This thread follows a nanobody (VHH) design against a tryptophan repeat gene family protein from the beetle Psylliodes chrysocephalus. Both structures and outcomes here were computed from modelled interfaces; nothing was measured in a lab.

Target: MSCQNVWNQISISPVITEEFIIFFQQEVNWDLICRYQKLSLDFMRTYLNRVNWSVVSKYQVLSEKFIDEFKENLDWEYICKYQKLSRDFMKNHKGYLHEDNVELYQYINDDFLAEIRN
Starting nanobody: QVQLQESGGGLVQAGGSLRLSCAASGRTSSLSAMGWFRQAPGKEREFVAAVRLSTGKTYYADSVKGRFTISRDNAKNTVFLQMNSLKPEDTAVYYCAGLDDRGGLVYPEAWAYWGKGTQVTVSS

A model of the two together, with the target as the first chain:
């Protein structure tokens, strides 16, 4: 088993901590970390240059405050598909929304859609 | 009140095709969208495809994009699901559904009207 294969297995392990990830940050697979580990907001903030923001947008549970803070880094196709967004949040972020994924995955109606298309 | 009637289900070999139909009757002017869901044994109903009736815009689940096509005949209040390149994992009861203007398209609880379903079985 290659050294990288071992680090891939470690990166998906349910028993590693953020402290472990920090200590081995040069060794872990950051794409797998972002996909399989529950990462705190402060951790992602600290390691903003390590995290894969597209994978974070898809797999992590994000608050609306965090999404607003990192709105320029996040993948809005995935945000609109995988994150729960309130109507007020979507109104305040019209320019970021992926229209098809809002229609498919968010709790909206035709009146709301007309409102945000202005 | 809207009634939905599916037809066109059956048994087909993997790689084959089927075309499902759903006829809507009753107060169909209340519908904003029509679509298809499917349910395999032991699984939750999942979204397959929809068409927004006012615009004709179509939507597909990722698992069926490029293989399935939803279309409509406005004169007959009918939608169709053309299913090509069928796989054994497409085996399910397929339900026609009608949306009256609530919620996101992928959520079964948003849809107000349901057909009784038609079985599609894809053999390997």
């Amino acid at each position: 088993m290659s050294c990288q294969n071992v680090w891939n297995q470690i990166s998906i392990s349910p028993v590693i901590t953020e402290e472990f990830i920090i200590f081995f940050q040069q060794e872990v697979n950051w794409d797998l970390i972002c996909r399989y580990q529950k990462l705190s907001l402060d951790f992602m903030r600290t390691y903003l240059n390590r995290v894969n923001w597209s994978v974070v947008s898809k797999y992590q549970v994000l608050s609306e405050k965090f999404i607003d803070e990192f709105k320029e880094n996040l993948d809005w196709e995935y945000i609109c598909k995988y994150q729960k967004l309130s109507r007020d949040f979507m109104k305040n972020h019209k320019g970021y929304l992926h229209e098809d994924n809002v229609e498919l995955y968010q709790y909206i109606n035709d009146d709301f859609l007309a409102e945000i298309r202005n | 009140q809207v009634q939905l009637q599916e037809s066109g289900g059956g048994l087909v070999q993997a790689g084959g095709s089927l075309r499902l139909s759903c006829a809507a009757s009753g107060r169909t002017s209340s519908l904003s969208a029509m679509g298809w869901f499917r349910q395999a044994p032991g699984k939750e109903r999942e979204f397959v495809a929809a068409v927004r009736l006012s615009t004709g815009k179509t939507y597909y689940a990722d698992s069926v994009k490029g293989r399935f096509t939803i279309s409509r005949d406005n004169a007959k209040n009918t939608v169709f699901l053309q299913m090509n390149s069928l796989k054994p994992e497409d085996t399910a009861v397929y339900y026609c559904a009608g949306l009256d203007d609530r919620g996101g398209l992928v959520y079964p609880e948003a849809w107000a009207y349901w057909g009784k379903g038609t079985q599609v079985t894809v053999s390997s």

Residues are numbered sequentially along each chain, so the nanobody numbers don't follow an antibody scheme.

The starting design sat on a helix-loop-helix stretch of the target, roughly E99 to R117, with K81 and R87 on a neighbouring helix. Three groups of binder residues held it there. In CDR2, R52 and K57 formed salt bridges with target D110 and D100, while Y59 hydrogen-bonded to target E103 and lay against L104. In CDR3, the backbone of G103, G104, L105 and V106 paired with the target backbone between E103 and I108, and Y107 and E109 added side-chain hydrogen bonds. From the framework, F47 covered target L104 and D62 paired with K81.

Variant 1: L99R

The first mutation, L99R, placed an arginine in CDR3 where a leucine had made no steady contact with the target. It scored below the starting design, which remained the running best. R99 only grazed target I108. Elsewhere, binder K57 picked up a salt bridge with target E103 but also came near R117, another positive charge. A likely reason for the drop is that an oily isoleucine offers a charged arginine little to bind.

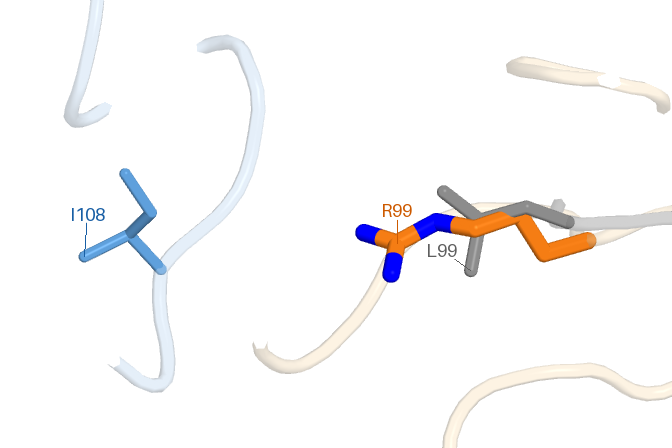
Close-up of L99R, with the old side chain in gray, the new one in orange and target residue I108 in blue. These views use one predicted model apiece and draw its polar contacts as dashes; the text goes by what most predictions agree on, which may be fewer bonds.

Variant 2: D101Y

D101Y, also in CDR3, replaced a small acid with a large aromatic residue. The score came out about level with the running best, so the mutation was not kept. D101 had lightly touched target N109 and D110; Y101 touched the same two and I108, just as lightly. The extra size probably brought no real gain because the ring never found a surface to settle on.

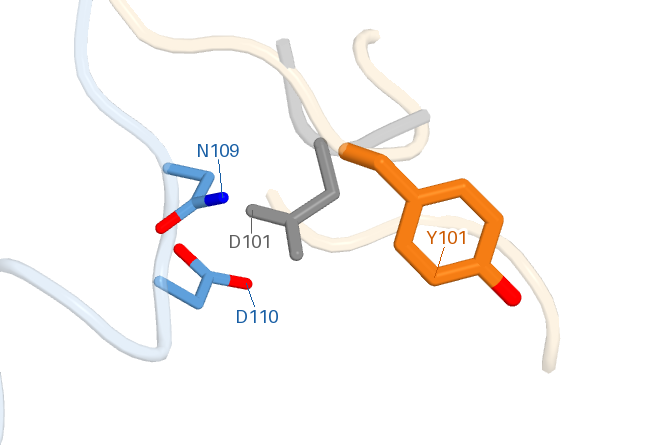
Close-up of D101Y beside target residues N109 and D110.

Variant 3: D101S and R102W

Here two neighbouring CDR3 residues changed together: D101S and R102W. The pair scored above the starting design and became the new running best, so both mutations were carried forward. S101 still made only light contact, with target I108 and N109. R102 had merely brushed I108, whereas W102 lay against R87, Y107, I108, N109 and F112. K57 also gained a salt bridge with target E103, and L105 now packed against E103. The broad tryptophan ring probably suits this partly aromatic surface, though the two mutations were not separated.

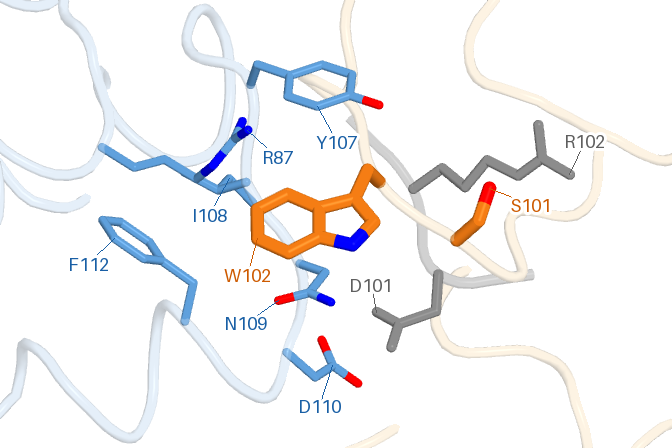
Close-up of R102W and D101S with target residues R87, Y107, I108, N109, D110 and F112.

Variant 4: L105Y and Y107K

This variant joined L105Y and Y107K, both in CDR3. It scored far below the running best. L105 had paired through its backbone with target E103 and L104 and packed on both; Y105 kept only the L104 contacts. Binder Y107 had hydrogen-bonded to the backbone of target Y105 and packed on its ring, and K107 lost both, resting on target Y107 instead. Lysine has no aromatic ring to offer, which may be part of the problem, but the pair doesn't show which mutation cost more.

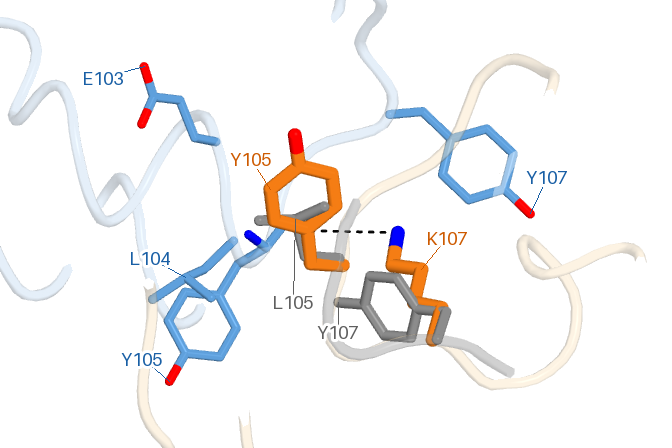
Close-up of L105Y and Y107K with target residues E103, L104, Y105 and Y107.

Variant 5: S54D

S54D put an acid into CDR2 in place of a small polar serine. It scored below the running best. S54 had sat lightly against target D110, and D54 held no steady contact at all. Two negative charges facing each other would be expected to repel, which fits that loss. Further away, W102 no longer packed on target R87, nor L105 on E103.

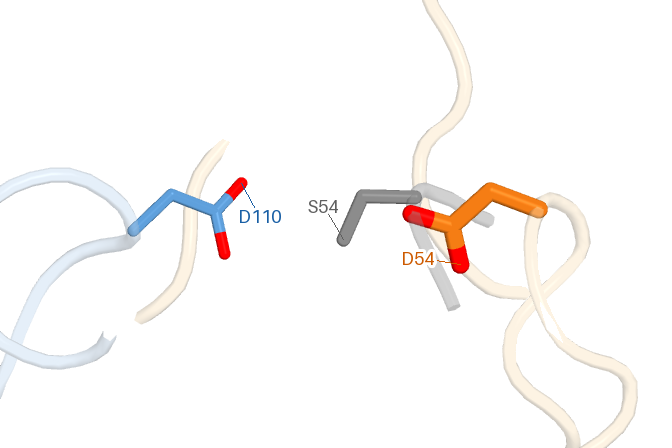
Close-up of S54D near target residue D110.

Variant 6: G103N and G104D

Both CDR3 glycines changed at once, as G103N and G104D. The result was far below the running best, and the model no longer settled on a trustworthy binding arrangement. In the running best, the G103 backbone hydrogen-bonded with that of target I108, and G104 did the same with Q106. Glycine has no side chain, so adding one to each may have crowded this close backbone pairing. How much each mutation contributed is unknown.

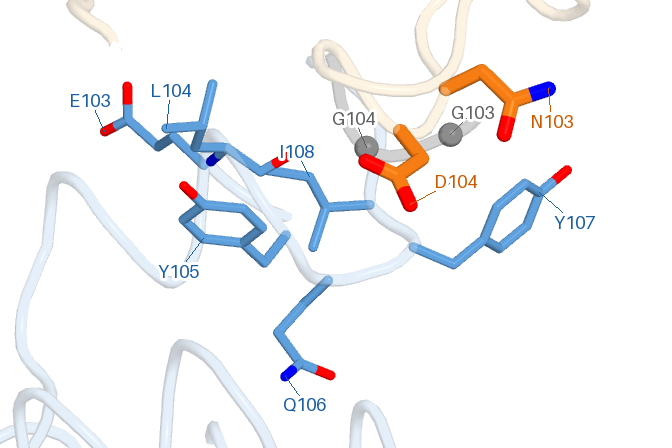
Close-up of G104D and G103N with target residues E103, L104, Y105, Q106, Y107 and I108.

Variant 7: Y59W and G104L

Y59W in CDR2 was combined with G104L in CDR3. Together they scored below the running best. W59 still packed on target E103 and L104, and on D100 too, but the tyrosine's hydrogen bond to E103 was gone. L104 kept its backbone pairing with target Q106, added one with E103, and packed on Q106 and Y107. Against that, R52 lost its salt bridge with D110, and W102 gave up R87 and Y107 for D110. The lost contacts may outweigh the new ones, but the blame can't be divided between the two mutations.

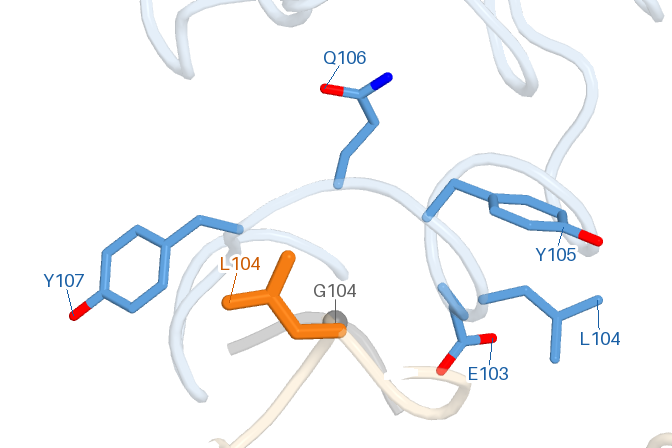
Close-up of G104L with target residues E103, L104, Y105, Q106 and Y107.

Variant 8: Y59R

Y59R exchanged the CDR2 tyrosine for a positively charged arginine. It scored below the running best, despite some attractive new contacts. R59 formed salt bridges with target D100 and E103 and packed on D100 and L104. W102 and S101 also gained hydrogen bonds. However, K57 lost its salt bridge with D100, and W102 left R87 and Y107. One plausible reading is that R59 competed with K57 for the same acid, so the new charge was partly a trade.

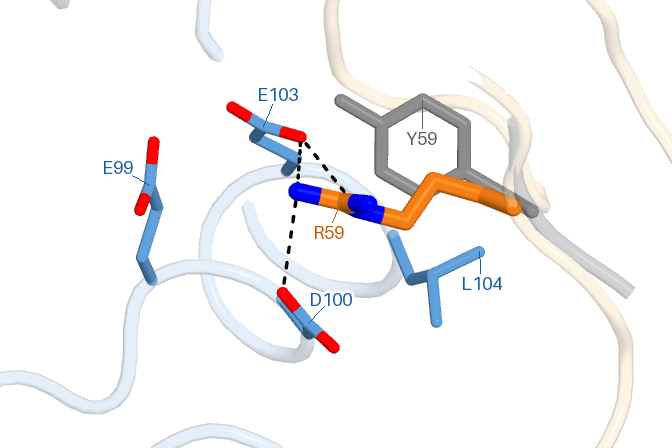
Close-up of Y59R with target residues E99, D100, E103 and L104.

Variant 9: W102K and Y107V

W102K and Y107V removed two aromatic residues from CDR3 together. The variant scored far below the running best, with no dependable placement on the target. W102 had covered R87, Y107, I108, N109 and F112, while binder Y107 had packed on target Y105 and hydrogen-bonded to its backbone. Neither lysine nor valine can supply an aromatic ring, a likely contributor, although the two losses can't be weighed separately.

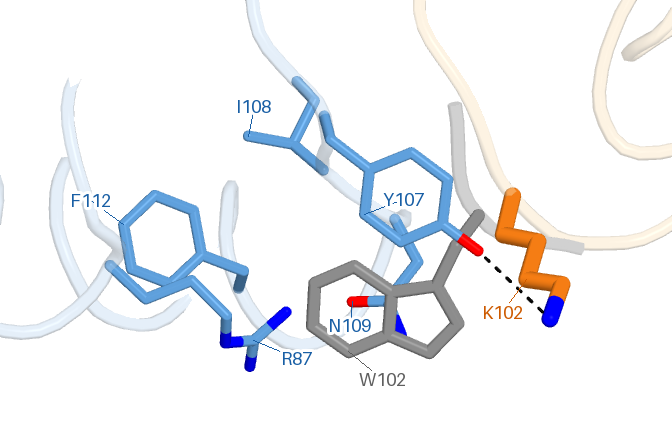
Close-up of W102K with target residues R87, Y107, I108, N109 and F112.

Variant 10: R52M and L105I

R52M in CDR2 came with L105I in CDR3. This pair also scored far below the running best, and its predicted pose was unreliable. R52 had formed salt bridges with target E103 and D110 and packed on L113; methionine has no charge with which to replace those bridges. L105I is a subtle change of shape at a residue that paired and packed with E103 and L104. The lost charge is the simpler explanation, but the pair doesn't prove it.

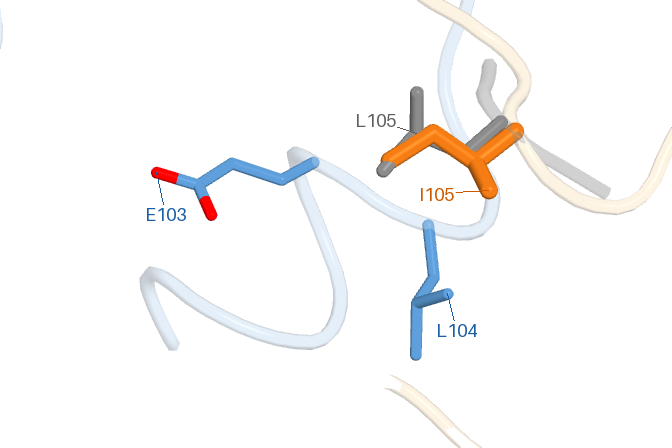
Close-up of L105I with target residues E103 and L104.

Variant 11: L105N

L105N changed a single CDR3 residue from oily to polar. It scored far below the running best, and the binding arrangement could not be modelled with confidence. L105 had packed on target E103 and L104 while its backbone paired with both. Asparagine is a poor match for leucine L104, which probably explains much of the damage. With no other mutation present, the drop belongs to this one.

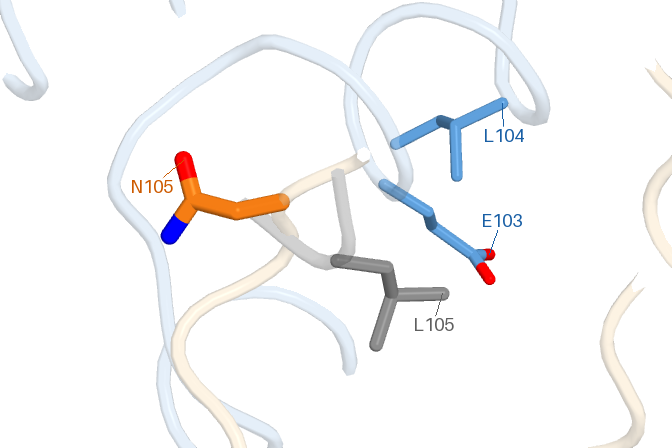
Close-up of L105N with target residues E103 and L104.

Variant 12: G104L

This time G104L stood alone. It scored far below the running best, and the model gave no convincing pose. The glycine's backbone pairing with target Q106 could therefore no longer be relied on. A bulky side chain may not fit here, yet the same leucine alongside Y59W had kept that pairing and fallen less far. The contacts don't explain the difference.

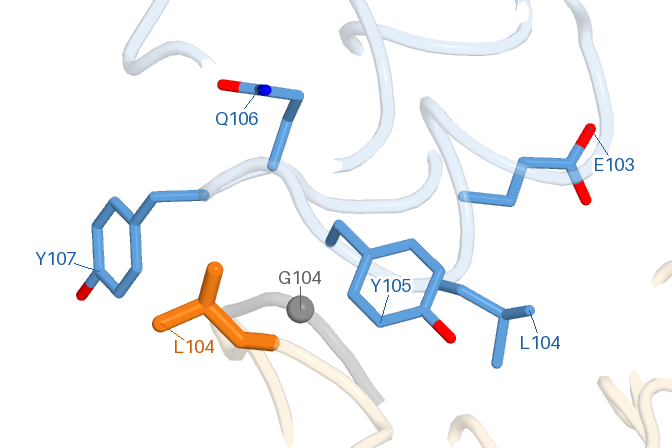
Close-up of G104L with target residues E103, L104, Y105, Q106 and Y107.

Variant 13: R52Y and G104D

R52Y and G104D altered CDR2 and CDR3 together. The score was far below the running best, again without a credible pose. Tyrosine can't form the salt bridges R52 had made with target E103 and D110, and aspartate put a charged side chain where G104 had none. Either could have hurt, and the variant can't say which did.

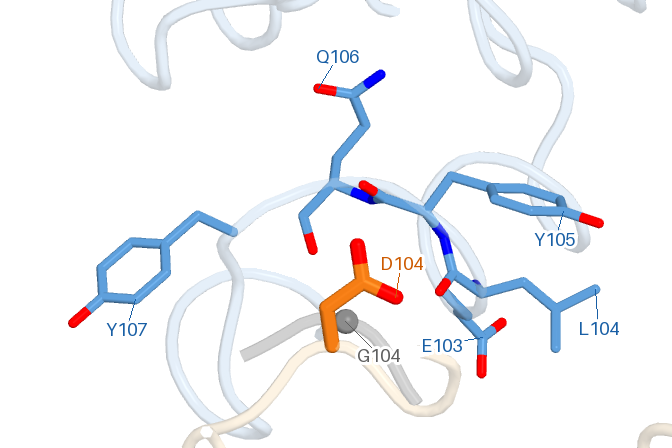
Close-up of G104D, laid onto the earlier design's pose, with target residues E103, L104, Y105, Q106 and Y107.

Variant 14: R52V

R52V tested the CDR2 arginine position by itself. It scored below the running best. V52 made no steady contact, so the salt bridges with target E103 and D110 and the packing on L113 all went. W102 shifted to E103, D110 and L113, leaving R87 and Y107, and G104 lost its backbone pairing with Q106. An uncharged valine can't answer two target acids, which is the likely root of the drop.

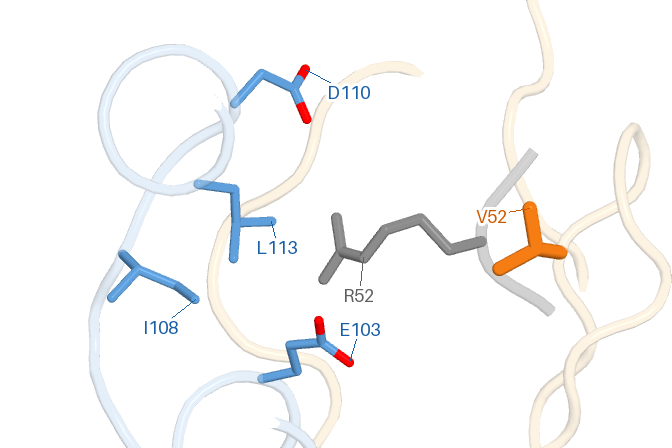
Close-up of R52V with target residues E103, I108, D110 and L113.

Variant 15: G103F and G104Y

G103F and G104Y put two large aromatic residues in place of the paired glycines. The variant scored far below the running best, and its pose was not reliable. The backbone pairings with target I108 and Q106 were no longer dependable. Bulk at this tight spot is the probable cause, with the two contributions unseparated.

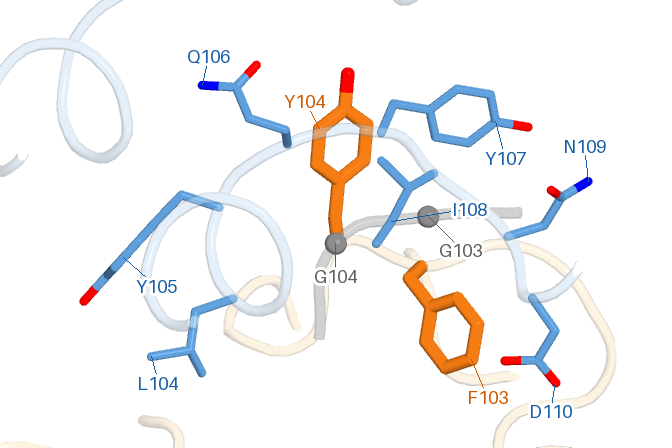
Close-up of G104Y and G103F with target residues L104, Y105, Q106, Y107, I108, N109 and D110.

Variant 16: D100G

D100G replaced a CDR3 aspartate with glycine. It scored above the running best and took its place, joining D101S and R102W. Neither the binder's D100 nor G100 made a steady contact with the target, so the contacts don't explain the gain.

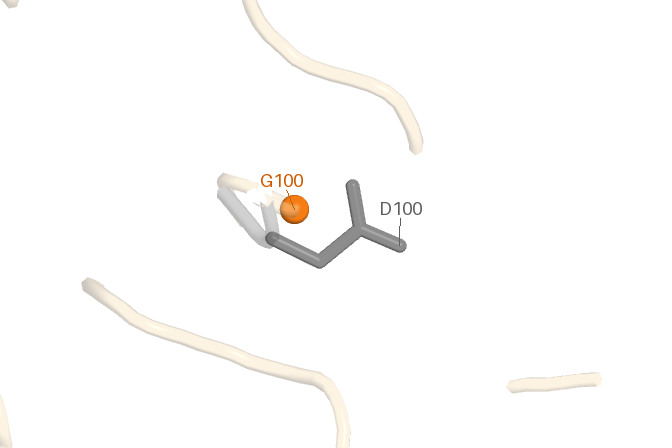
Close-up of D100G, with no target residue close enough to be drawn.

Where it ended up

The overall best design carried D100G, D101S and R102W, and scored far above the starting design. Its predicted interface was modelled with moderate confidence.

Final nanobody: QVQLQESGGGLVQAGGSLRLSCAASGRTSSLSAMGWFRQAPGKEREFVAAVRLSTGKTYYADSVKGRFTISRDNAKNTVFLQMNSLKPEDTAVYYCAGLGSWGGLVYPEAWAYWGKGTQVTVSS

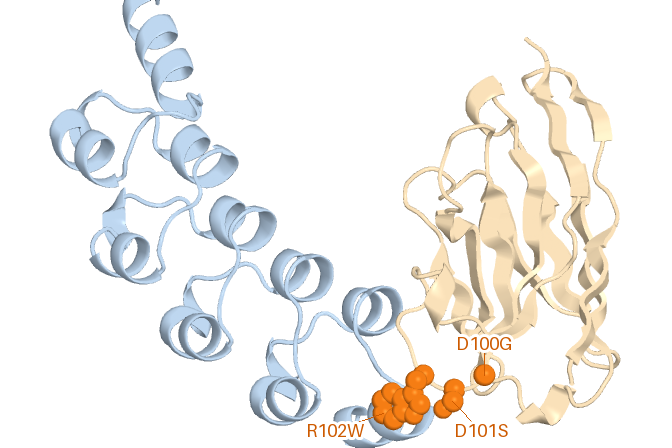
The whole final complex, target in pale blue and binder in pale orange, with the side chains that differ from the start as orange spheres.

What this target wants from a binder

The predictions favor a positive charge at binder position 52, facing target E103 and D110. Valine there scored lower by itself, and methionine and tyrosine did badly in pairs. K57 serves the same acidic patch, though it was never mutated. Position 59 favors tyrosine, which both packs and hydrogen-bonds; arginine scored lower, as did tryptophan alongside G104L. Avoid an acid at position 54, close to D110.

In CDR3, keep leucine at 105, where asparagine alone was very costly, and glycine at 104, where every replacement scored lower. Glycine at 103 also looks wise, but it was only changed together with 104. A broad aromatic at 102 and tyrosine at 107 appear to suit the surface around target Y105 to F112, with the caveat that both were tested only in pairs. Position 101 seems more tolerant, and arginine at 99 is best avoided. Glycine at 100 was favored for reasons the contacts don't reveal.